# Stepwise substitutions in a nanobody against a glyoxalase-related protein

The target is a glyoxalase-related protein domain-containing protein from Ketogulonicigenium vulgare.

Target sequence: MARIDHLKTEARALRAQNPHLTHSAALESVAQSHGYRDWNTASADAQRPLELGAPVAGHYLGHAFTGRLLDVQTLDASGRQRLTVQFDTPIDVVESQHFSAYRQRATATVEANGVSPARLGNGTPQMQIWRDSRRM

Starting nanobody, the binder, numbered sequentially: QVQLVESGGGLVQAGGSLRLSCAASRSIGGFLQVGWYRQAPGKQRELVADILDNGSTYYADSVKGRFTIARDNAKNTAYLQMNSLKPEDTAVYYCNALIDGVELLDLWGQGTQVTVSS

Predicted starting complex, target first:
Amino acid sequence: MARIDHLKTEARALRAQNPHLTHSAALESVAQSHGYRDWNTASADAQRPLELGAPVAGHYLGHAFTGRLLDVQTLDASGRQRLTVQFDTPIDVVESQHFSAYRQRATATVEANGVSPARLGNGTPQMQIWRDSRRM
Amino acid sequence: QVQLVESGGGLVQAGGSLRLSCAASRSIGGFLQVGWYRQAPGKQRELVADILDNGSTYYADSVKGRFTIARDNAKNTAYLQMNSLKPEDTAVYYCNALIDGVELLDLWGQGTQVTVSS
């Protein structure tokens, strides 16, 4: 699931710093550092819908963020949600070397996996969001 | 749902002018930012001109003084006025827009060909 991909990225970084760790051991270690018992529990949690007030992290318009959910609307039975995120640090939403426009919050529609169907010009999602379990 | 539709390209002799248009297919809350890009065969896509909702503009050095970017929010349209065209301006021109609204939309047009003959 795309929500779990950030933990997979952490595990790859951990292995780069600790080359004697197996892939499986790195995944388990990362899951435990985020407060999960094991990788299977982290994977199962990644399938759960995001809830109002949850601490979240992700990327919006190509920018990494942390924040909280201010609003959550379930749109249909497939698990699509419309989310409003309050960012901890404002995001410059203008993709230009020459201009800036900062926003403290954003609304986006995501599939059940936390990935928006809306895409940037380079094909990456406009929003990718997951539960920030380290702050739970 | 919302698409950017480019028009105004074509064949023109050197020294001529063209006006490119980039129109939203539906009524929108406004353009937060519009950029015009171009890509010539065998070259990388380059930013030509940029305009922000507050009217601030940027132009690449190769087009300063010849090209003017503008927008008309009442028509949901952005323009690139291209004067004193040179064969080096031959490219596919693309508009990119960040459209303001409840959810921001980052959209690209499909491109319009500009060919400048000597």
């Amino acid at each position: 699931m795309a929500r779990i991909d950030h933990l997979k990225t952490e595990a790859r970084a951990l292995r780069a710093q600790n080359p004697h760790l197996t892939h499986s051991a790195a995944l388990e270690s990362v899951a435990q550092s985020h407060g999960y018992r094991d990788w299977n529990t982290a994977s199962a949690d990644a399938q759960r819908p995001l809830e109002l007030g949850a601490p979240v992290a992700g990327h919006y318009l190509g920018h990494a963020f942390t924040g909280r959910l201010l609003d959550v609307q379930t749109l249909d039975a497939s698990g699509r949600q419309r989310l409003t995120v309050q960012f901890d640090t404002p995001i410059d939403v203008v993709e230009s070397q020459h201009f800036s426009a900062y926003r403290q919050r954003a609304t986006a529609t995501v599939e059940a996996n936390g990935v928006s169907p809306a895409r940037l010009g380079n094909g990456t999602p406009q929003m990718q969001i997951w539960r920030d379990s380290r702050r739970m | 749902q919302v698409q950017l539709v480019e028009s105004g390209g074509g064949l023109v002799q050197a020294g001529g002018s063209l006006r490119l248009s980039c129109a939203a297919s539906r009524s929108i809350g406004g353009f937060l930012q519009v950029g015009w890009y171009r890509q010539a065969p065998g070259k990388q896509r380059e930013l030509v001109a940029d305009i922000l909702d507050n009217g601030s503009t940027y132009y690449a050095d190769s087009v300063k003084g010849r090209f003017t970017i503008a927008r008309d929010n009442a028509k949901n349209t952005a323009y690139l006025q291209m004067n004193s065209l040179k064969p080096e301006d031959t490219a596919v021109y693309y508009c990119n827009a960040l459209i303001d609204g409840v959810e921001l939309l980052d959209l690209w047009g499909q491109g319009t060909q500009v060919t400048v003959s000597s």

All structures and effects on binding here are computed predictions rather than measurements.

## Step 1: p.Leu52Lys + p.Leu104Asp

Binder Leu52 (CDR2) rests against target Val94 and Phe99. Binder Leu104 (CDR3) contacts target Val93 and Arg103, and its backbone hydrogen-bonds to Gln126. What happens to predicted binding is that it falls sharply. No reliable pose emerges, probably because charges suit these largely nonpolar contacts poorly. The starting sequence remains the working design.

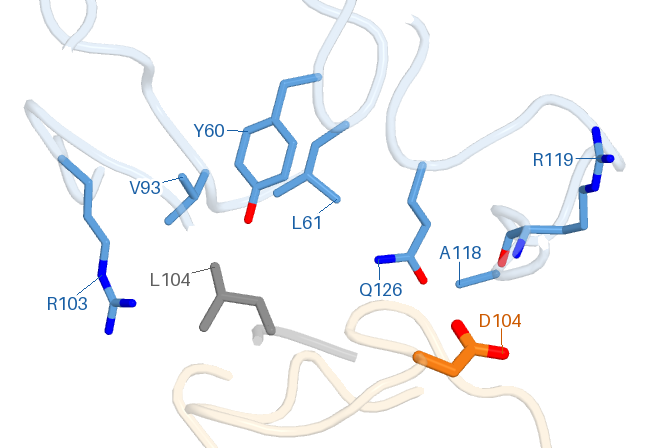
Binder p.Leu104Asp overlaid on the earlier pose near target Val93, Arg103 and Gln126, with the old side chain gray, the new orange and target residues blue. Here and below, any dashes link polar atoms that lie close in one sampled model; a bond that most other predictions lack is treated as absent in the text.

## Step 2: p.Ser56Lys + p.Thr57Met

In CDR2, Ser56 leans on target Phe99, which Thr57 only grazes. With these changes, the binder's modelled hold is neither tighter nor looser. Lys56 and Met57 meet the ring much as before, suggesting that extra length finds nothing more to grip. Neither is kept.

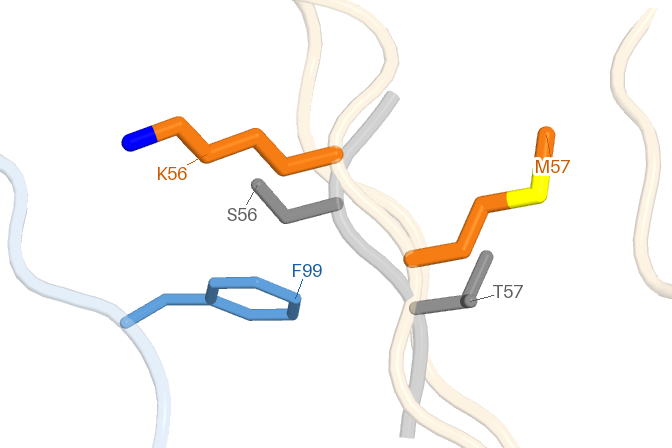
Binder p.Ser56Lys + p.Thr57Met beside target Phe99.

## Step 3: p.Tyr58Phe + p.Leu105Val

Binder Tyr58 (CDR2) lies against target His98 and Phe99, while binder Leu105 (CDR3) brushes target Gln126. The prediction suggests essentially unchanged binding. Phe58 and Val105 preserve those contacts, so the tyrosine hydroxyl appears dispensable. The working design stands.

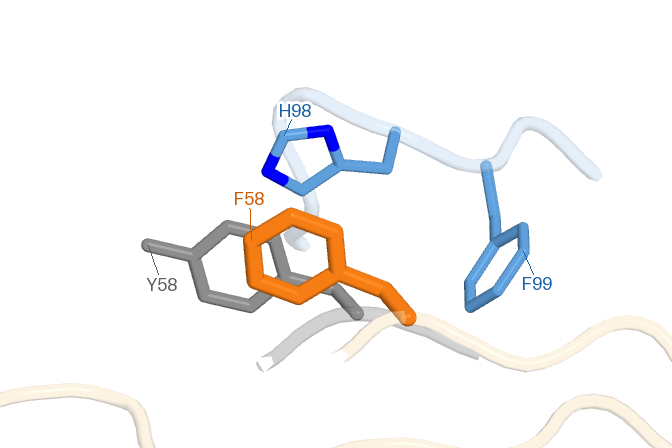
Binder p.Tyr58Phe beside target His98 and Phe99.

## Step 4: p.Leu98Gln + p.Leu104Ile

In CDR3, Leu98 covers target Val93 and Val94, and Leu104 meets Val93, Arg103 and Gln126. Under this pair, predicted binding is worse. The placement becomes uncertain: a polar amide may suit the valines poorly, or isoleucine's branching near the backbone may fit awkwardly. Both are dropped.

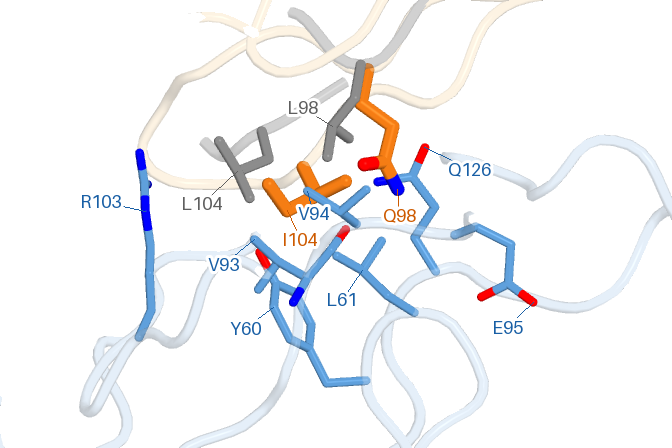
Binder p.Leu98Gln + p.Leu104Ile overlaid on the earlier pose near target Val93, Val94 and Arg103.

## Step 5: p.Gln33Tyr + p.Thr57Val

Binder Gln33 (CDR1) touches target Val94, and binder Thr57 skims target Phe99. With these installed, the nanobody is expected to be a far superior binder. Tyr33 spans target Val94 and Ser96, Val57 stays marginal, and binder Leu104 loses contact with target Arg103. The ring's broader coverage is a plausible cause, though neither substitution is tested alone. This becomes the working design.

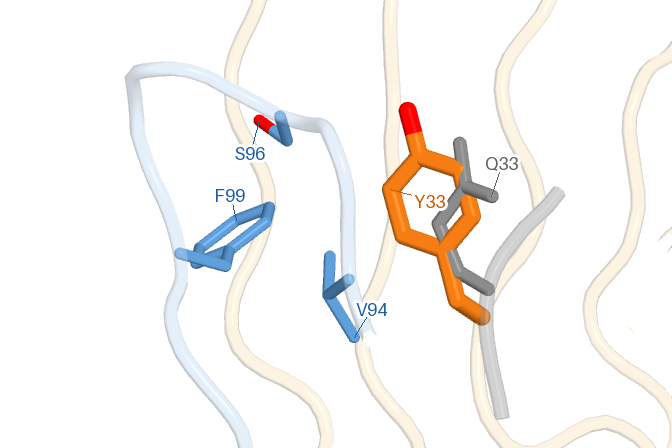
Binder p.Gln33Tyr beside target Val94, Ser96 and Phe99.

## Step 6: p.Tyr33Phe + p.Ser56Met

Binder Tyr33 sits on target Val94 and Ser96, and binder Ser56 on target Phe99. The computed effect on binding is about nil. Phe33 keeps both partners and adds Phe99, which Met56 also touches. The ring at 33 seems to matter more than its hydroxyl. Neither change is carried forward.

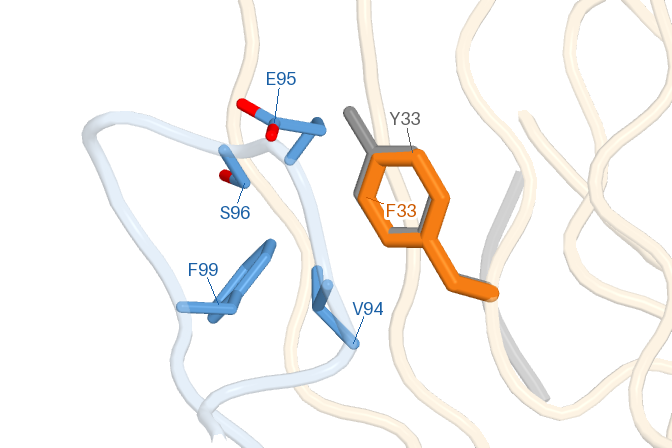
Binder p.Tyr33Phe among target Val94, Glu95, Ser96 and Phe99.

## Step 7: p.Asp50Leu + p.Ser56Trp

Binder Asp50 (CDR2) hydrogen-bonds to target Ser96 and, like binder Ser56, contacts target Phe99. Predicted binding goes down steeply, and no dependable pose is found. Leucine cannot make that hydrogen bond, a likely cost given that position 56 accepts lysine and methionine, although tryptophan may be too bulky. The pair is discarded.

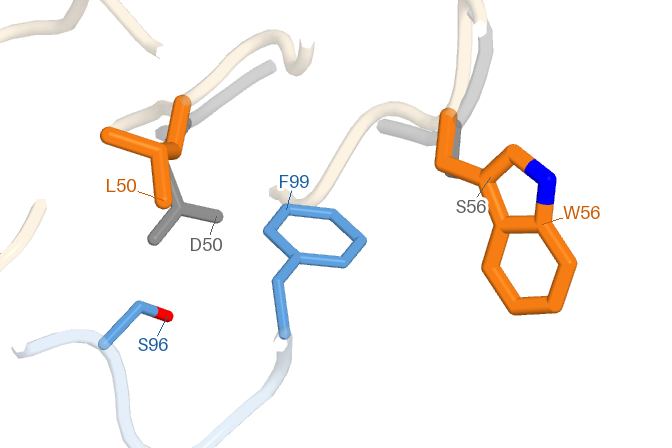
Binder p.Asp50Leu + p.Ser56Trp overlaid on the earlier pose near target Ser96 and Phe99.

## Step 8: p.Tyr58Ser + p.Asp106Tyr

Binder Tyr58 contacts target His98 and Phe99. Binder Asp106 (CDR3) touches target Leu120 and makes a backbone hydrogen bond to Gln126. The modelled hold on the target is about as tight as before. Ser58 retains only His98, while Tyr106 keeps the old contacts, reaches target Leu61 and Glu95, and hydrogen-bonds to the latter's backbone. Gain and loss may cancel. The working design stays.

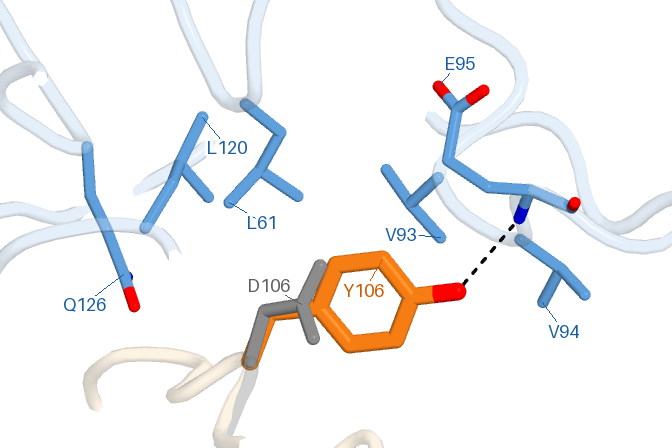
Binder p.Asp106Tyr near target Leu61, Glu95, Leu120 and Gln126.

## Step 9: p.Tyr33Asp + p.Tyr58Phe

Binder Tyr33 covers target Val94 and Ser96, and binder Tyr58 meets target His98 and Phe99. The prediction points to much poorer binding. The nanobody sits differently, with neither new residue in consistent contact. Since Phe58 was tolerated in step 3, the likelier cause is a short, charged aspartate replacing the ring beside Val94. Both are rejected.

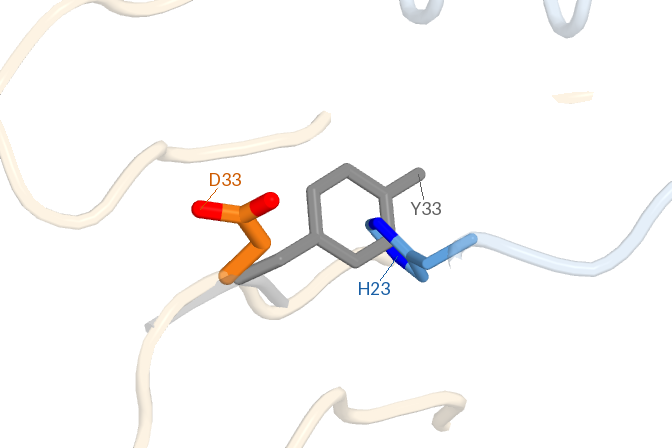
Binder p.Tyr33Asp near target His23, with the earlier binder overlaid on the variant's pose.

## Step 10: p.Tyr58Arg + p.Leu98Val

Binder Tyr58 rests on target His98 and Phe99, while binder Leu98 now touches only target Val93. Under these substitutions, computed binding is far worse. No trustworthy pose remains to explain why, but valine may be too short, or arginine ill-suited to the rings. Neither is adopted.

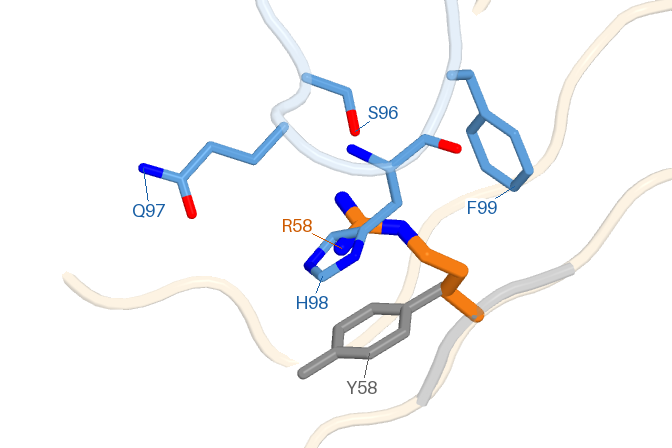
Binder p.Tyr58Arg overlaid on the earlier pose along target Ser96 to Phe99.

## Step 11: p.Leu104Met + p.Leu105Phe

In the working design, Leu104 contacts target Val93, and Leu105 just reaches target Ala118 and Gln126. With this pair installed, the nanobody is predicted to be a superior binder. Met104 keeps Val93 and recovers Arg103 and the backbone hydrogen bond to Gln126, while Phe105 settles against Ala118. Binder Leu98 also regains target Val94, and binder Asp100 its salt bridge to target Arg103. Flexible methionine and a broader ring may together seat CDR3 better. Both join the working design.

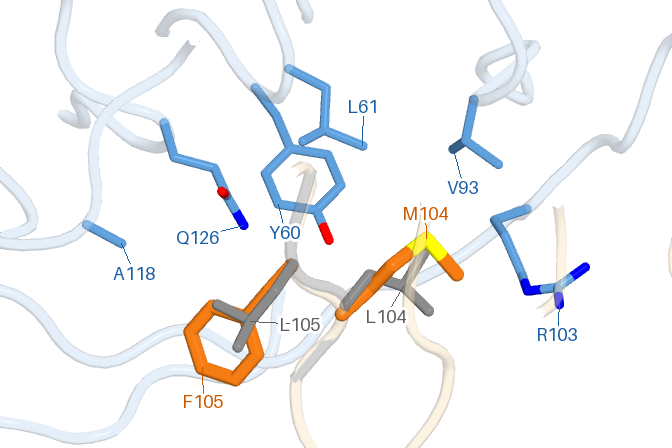
Binder p.Leu104Met + p.Leu105Phe near target Val93, Arg103, Ala118 and Gln126.

## Step 12: p.Leu52Ala + p.Glu103Arg

Binder Leu52 touches target Phe99. Binder Glu103 (CDR3) forms a salt bridge with target Arg82, lies along strand residues Thr107 to Thr109, and hydrogen-bonds to Thr109's side chain and backbone. The computed effect is strongly unfavorable, with no credible pose. The new arginine would probably repel target Arg82, and alanine offers Phe99 little surface. The working design is retained.

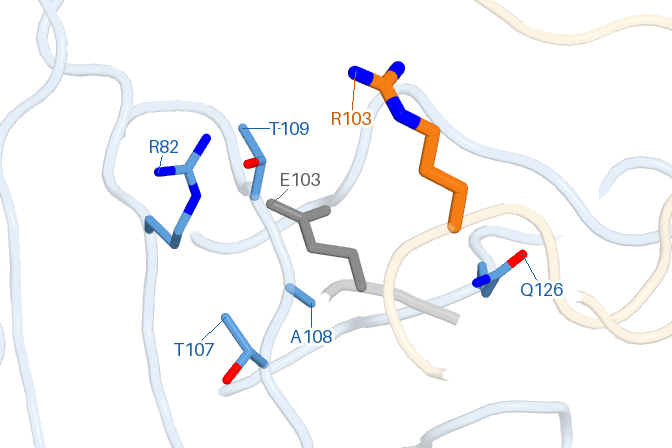
Binder p.Glu103Arg overlaid on the earlier pose near target Arg82, Thr107, Ala108 and Thr109.

## Step 13: p.Val57Thr + p.Leu98Gln

Binder Val57 grazes target Phe99, and binder Leu98 covers target Val93 and Val94. Predicted binding drops sharply. In a shifted pose, Gln98 hydrogen-bonds to target Tyr60 and the Thr107 backbone, and Thr57 brushes target Arg105. Binder Tyr58 loses target Phe99, and binder Glu103 its packing against target Thr109. As in step 4, glutamine seems a poor partner for the valines, and new hydrogen bonds apparently do not compensate. Neither change is kept.

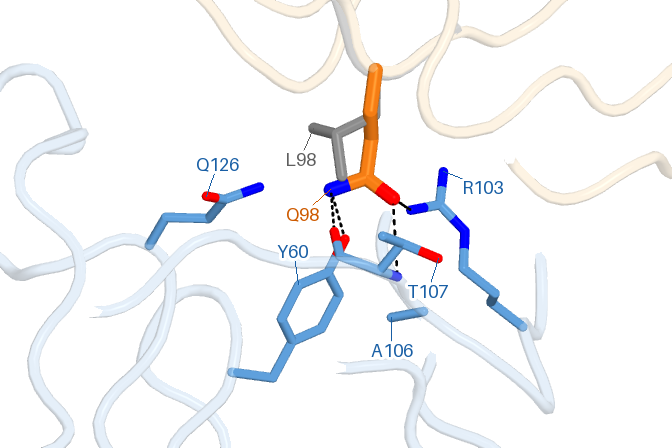
Binder p.Leu98Gln near target Tyr60 and Thr107, with the earlier binder overlaid on the variant's pose.

## Step 14: p.Leu52Tyr + p.Met104Ser

Binder Leu52 meets target Phe99, and binder Met104 meets target Val93, Arg103 and Gln126. With these changes, the modelled hold is much looser and the pose unresolved. Serine probably leaves Val93 uncovered, and tyrosine may crowd Phe99. The working design stands.

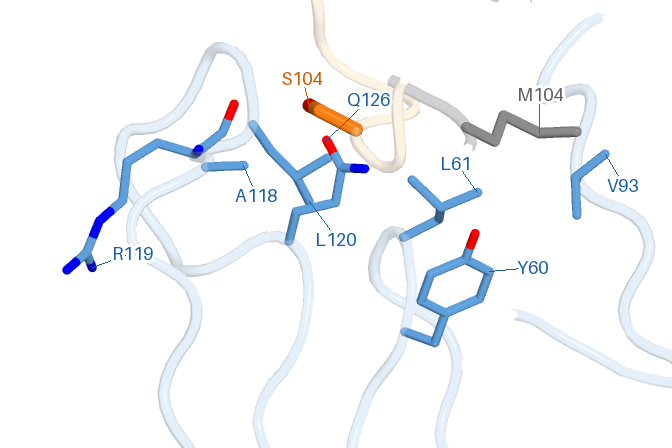
Binder p.Met104Ser overlaid on the earlier pose near target Tyr60, Leu61, Val93 and Gln126.

## Step 15: p.Asp50Ser + p.Tyr58Arg

Binder Asp50 hydrogen-bonds to target Ser96 and touches Phe99, while binder Tyr58 contacts target His98 and Phe99. The prediction suggests far poorer binding, without a settled pose. Serine may be too short to replace the carboxylate, but Arg58 also featured in step 10's loss, so either could be responsible. Both are dropped.

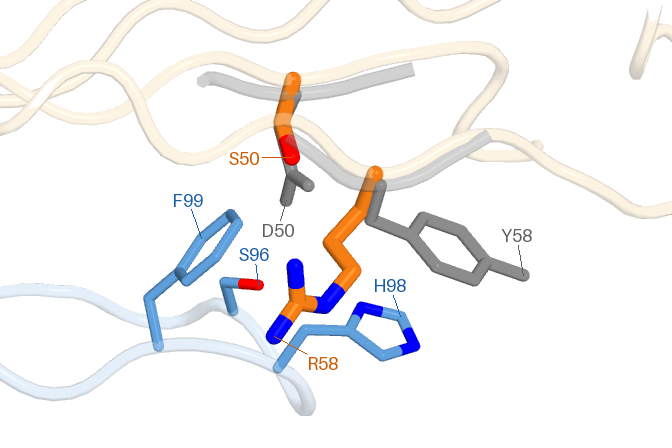
Binder p.Asp50Ser + p.Tyr58Arg overlaid on the earlier pose near target Ser96, His98 and Phe99.

## Step 16: p.Leu52Thr + p.Glu103Asp

Binder Leu52 leans on target Phe99, and binder Glu103 links target Arg82 and Thr109. Under this pair, expected binding is much worse, and no convincing pose appears. Aspartate keeps the charge but may not reach both partners, while threonine offers less nonpolar surface than leucine. The working design is unchanged.

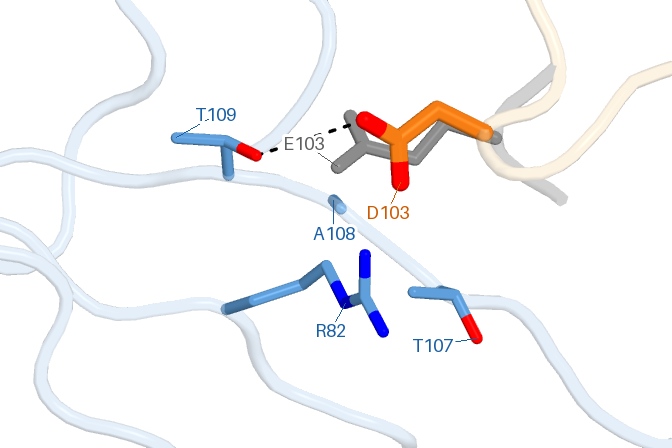
Binder p.Glu103Asp beside target Arg82, Thr107, Ala108 and Thr109.

## What the predictions favor

The best design is that of step 11, carrying p.Gln33Tyr + p.Thr57Val + p.Leu104Met + p.Leu105Phe. Its predicted binding is far better than the start's, with a moderately confident interface.

Final sequence: QVQLVESGGGLVQAGGSLRLSCAASRSIGGFLYVGWYRQAPGKQRELVADILDNGSVYYADSVKGRFTIARDNAKNTAYLQMNSLKPEDTAVYYCNALIDGVEMFDLWGQGTQVTVSS

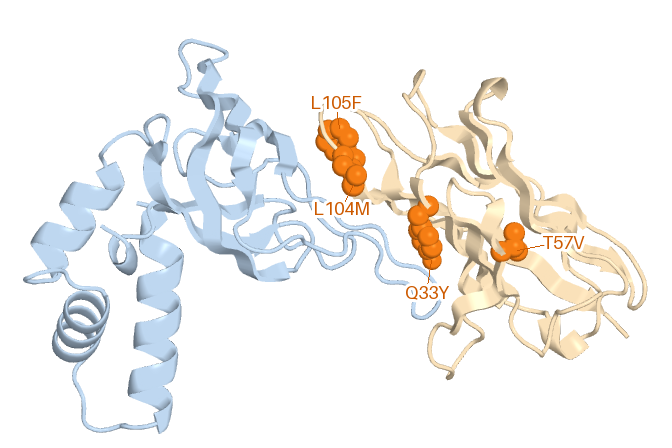
The final complex, with the target pale blue, the binder pale orange and side chains that differ from the start as orange spheres.

Because substitutions came in pairs, preferences at single positions are inferences. The predictions favor nonpolar cover for the target's loop residues Val93, Val94 and Phe99: an aromatic ring at binder position 33, leucines at 52 and 98, and methionine at 104, accompanied by Phe105 against target Ala118.

They also favor keeping binder Asp50 for target Ser96 and the full reach of binder Glu103 for target Arg82 and Thr109. Binder Asp100's salt bridge to target Arg103 and the backbone hydrogen bonds to target Gln126 complete the polar anchoring, though their value is untested.

Binder positions 56, 57 and 106 look more permissive, and 58 accepts phenylalanine, or serine alongside Tyr106. The changes to avoid, on these predictions, are charged or polar replacements for the nonpolar contacts at 33, 52, 98 and 104, arginine at 58, and removing or shortening the acids at 50 and 103.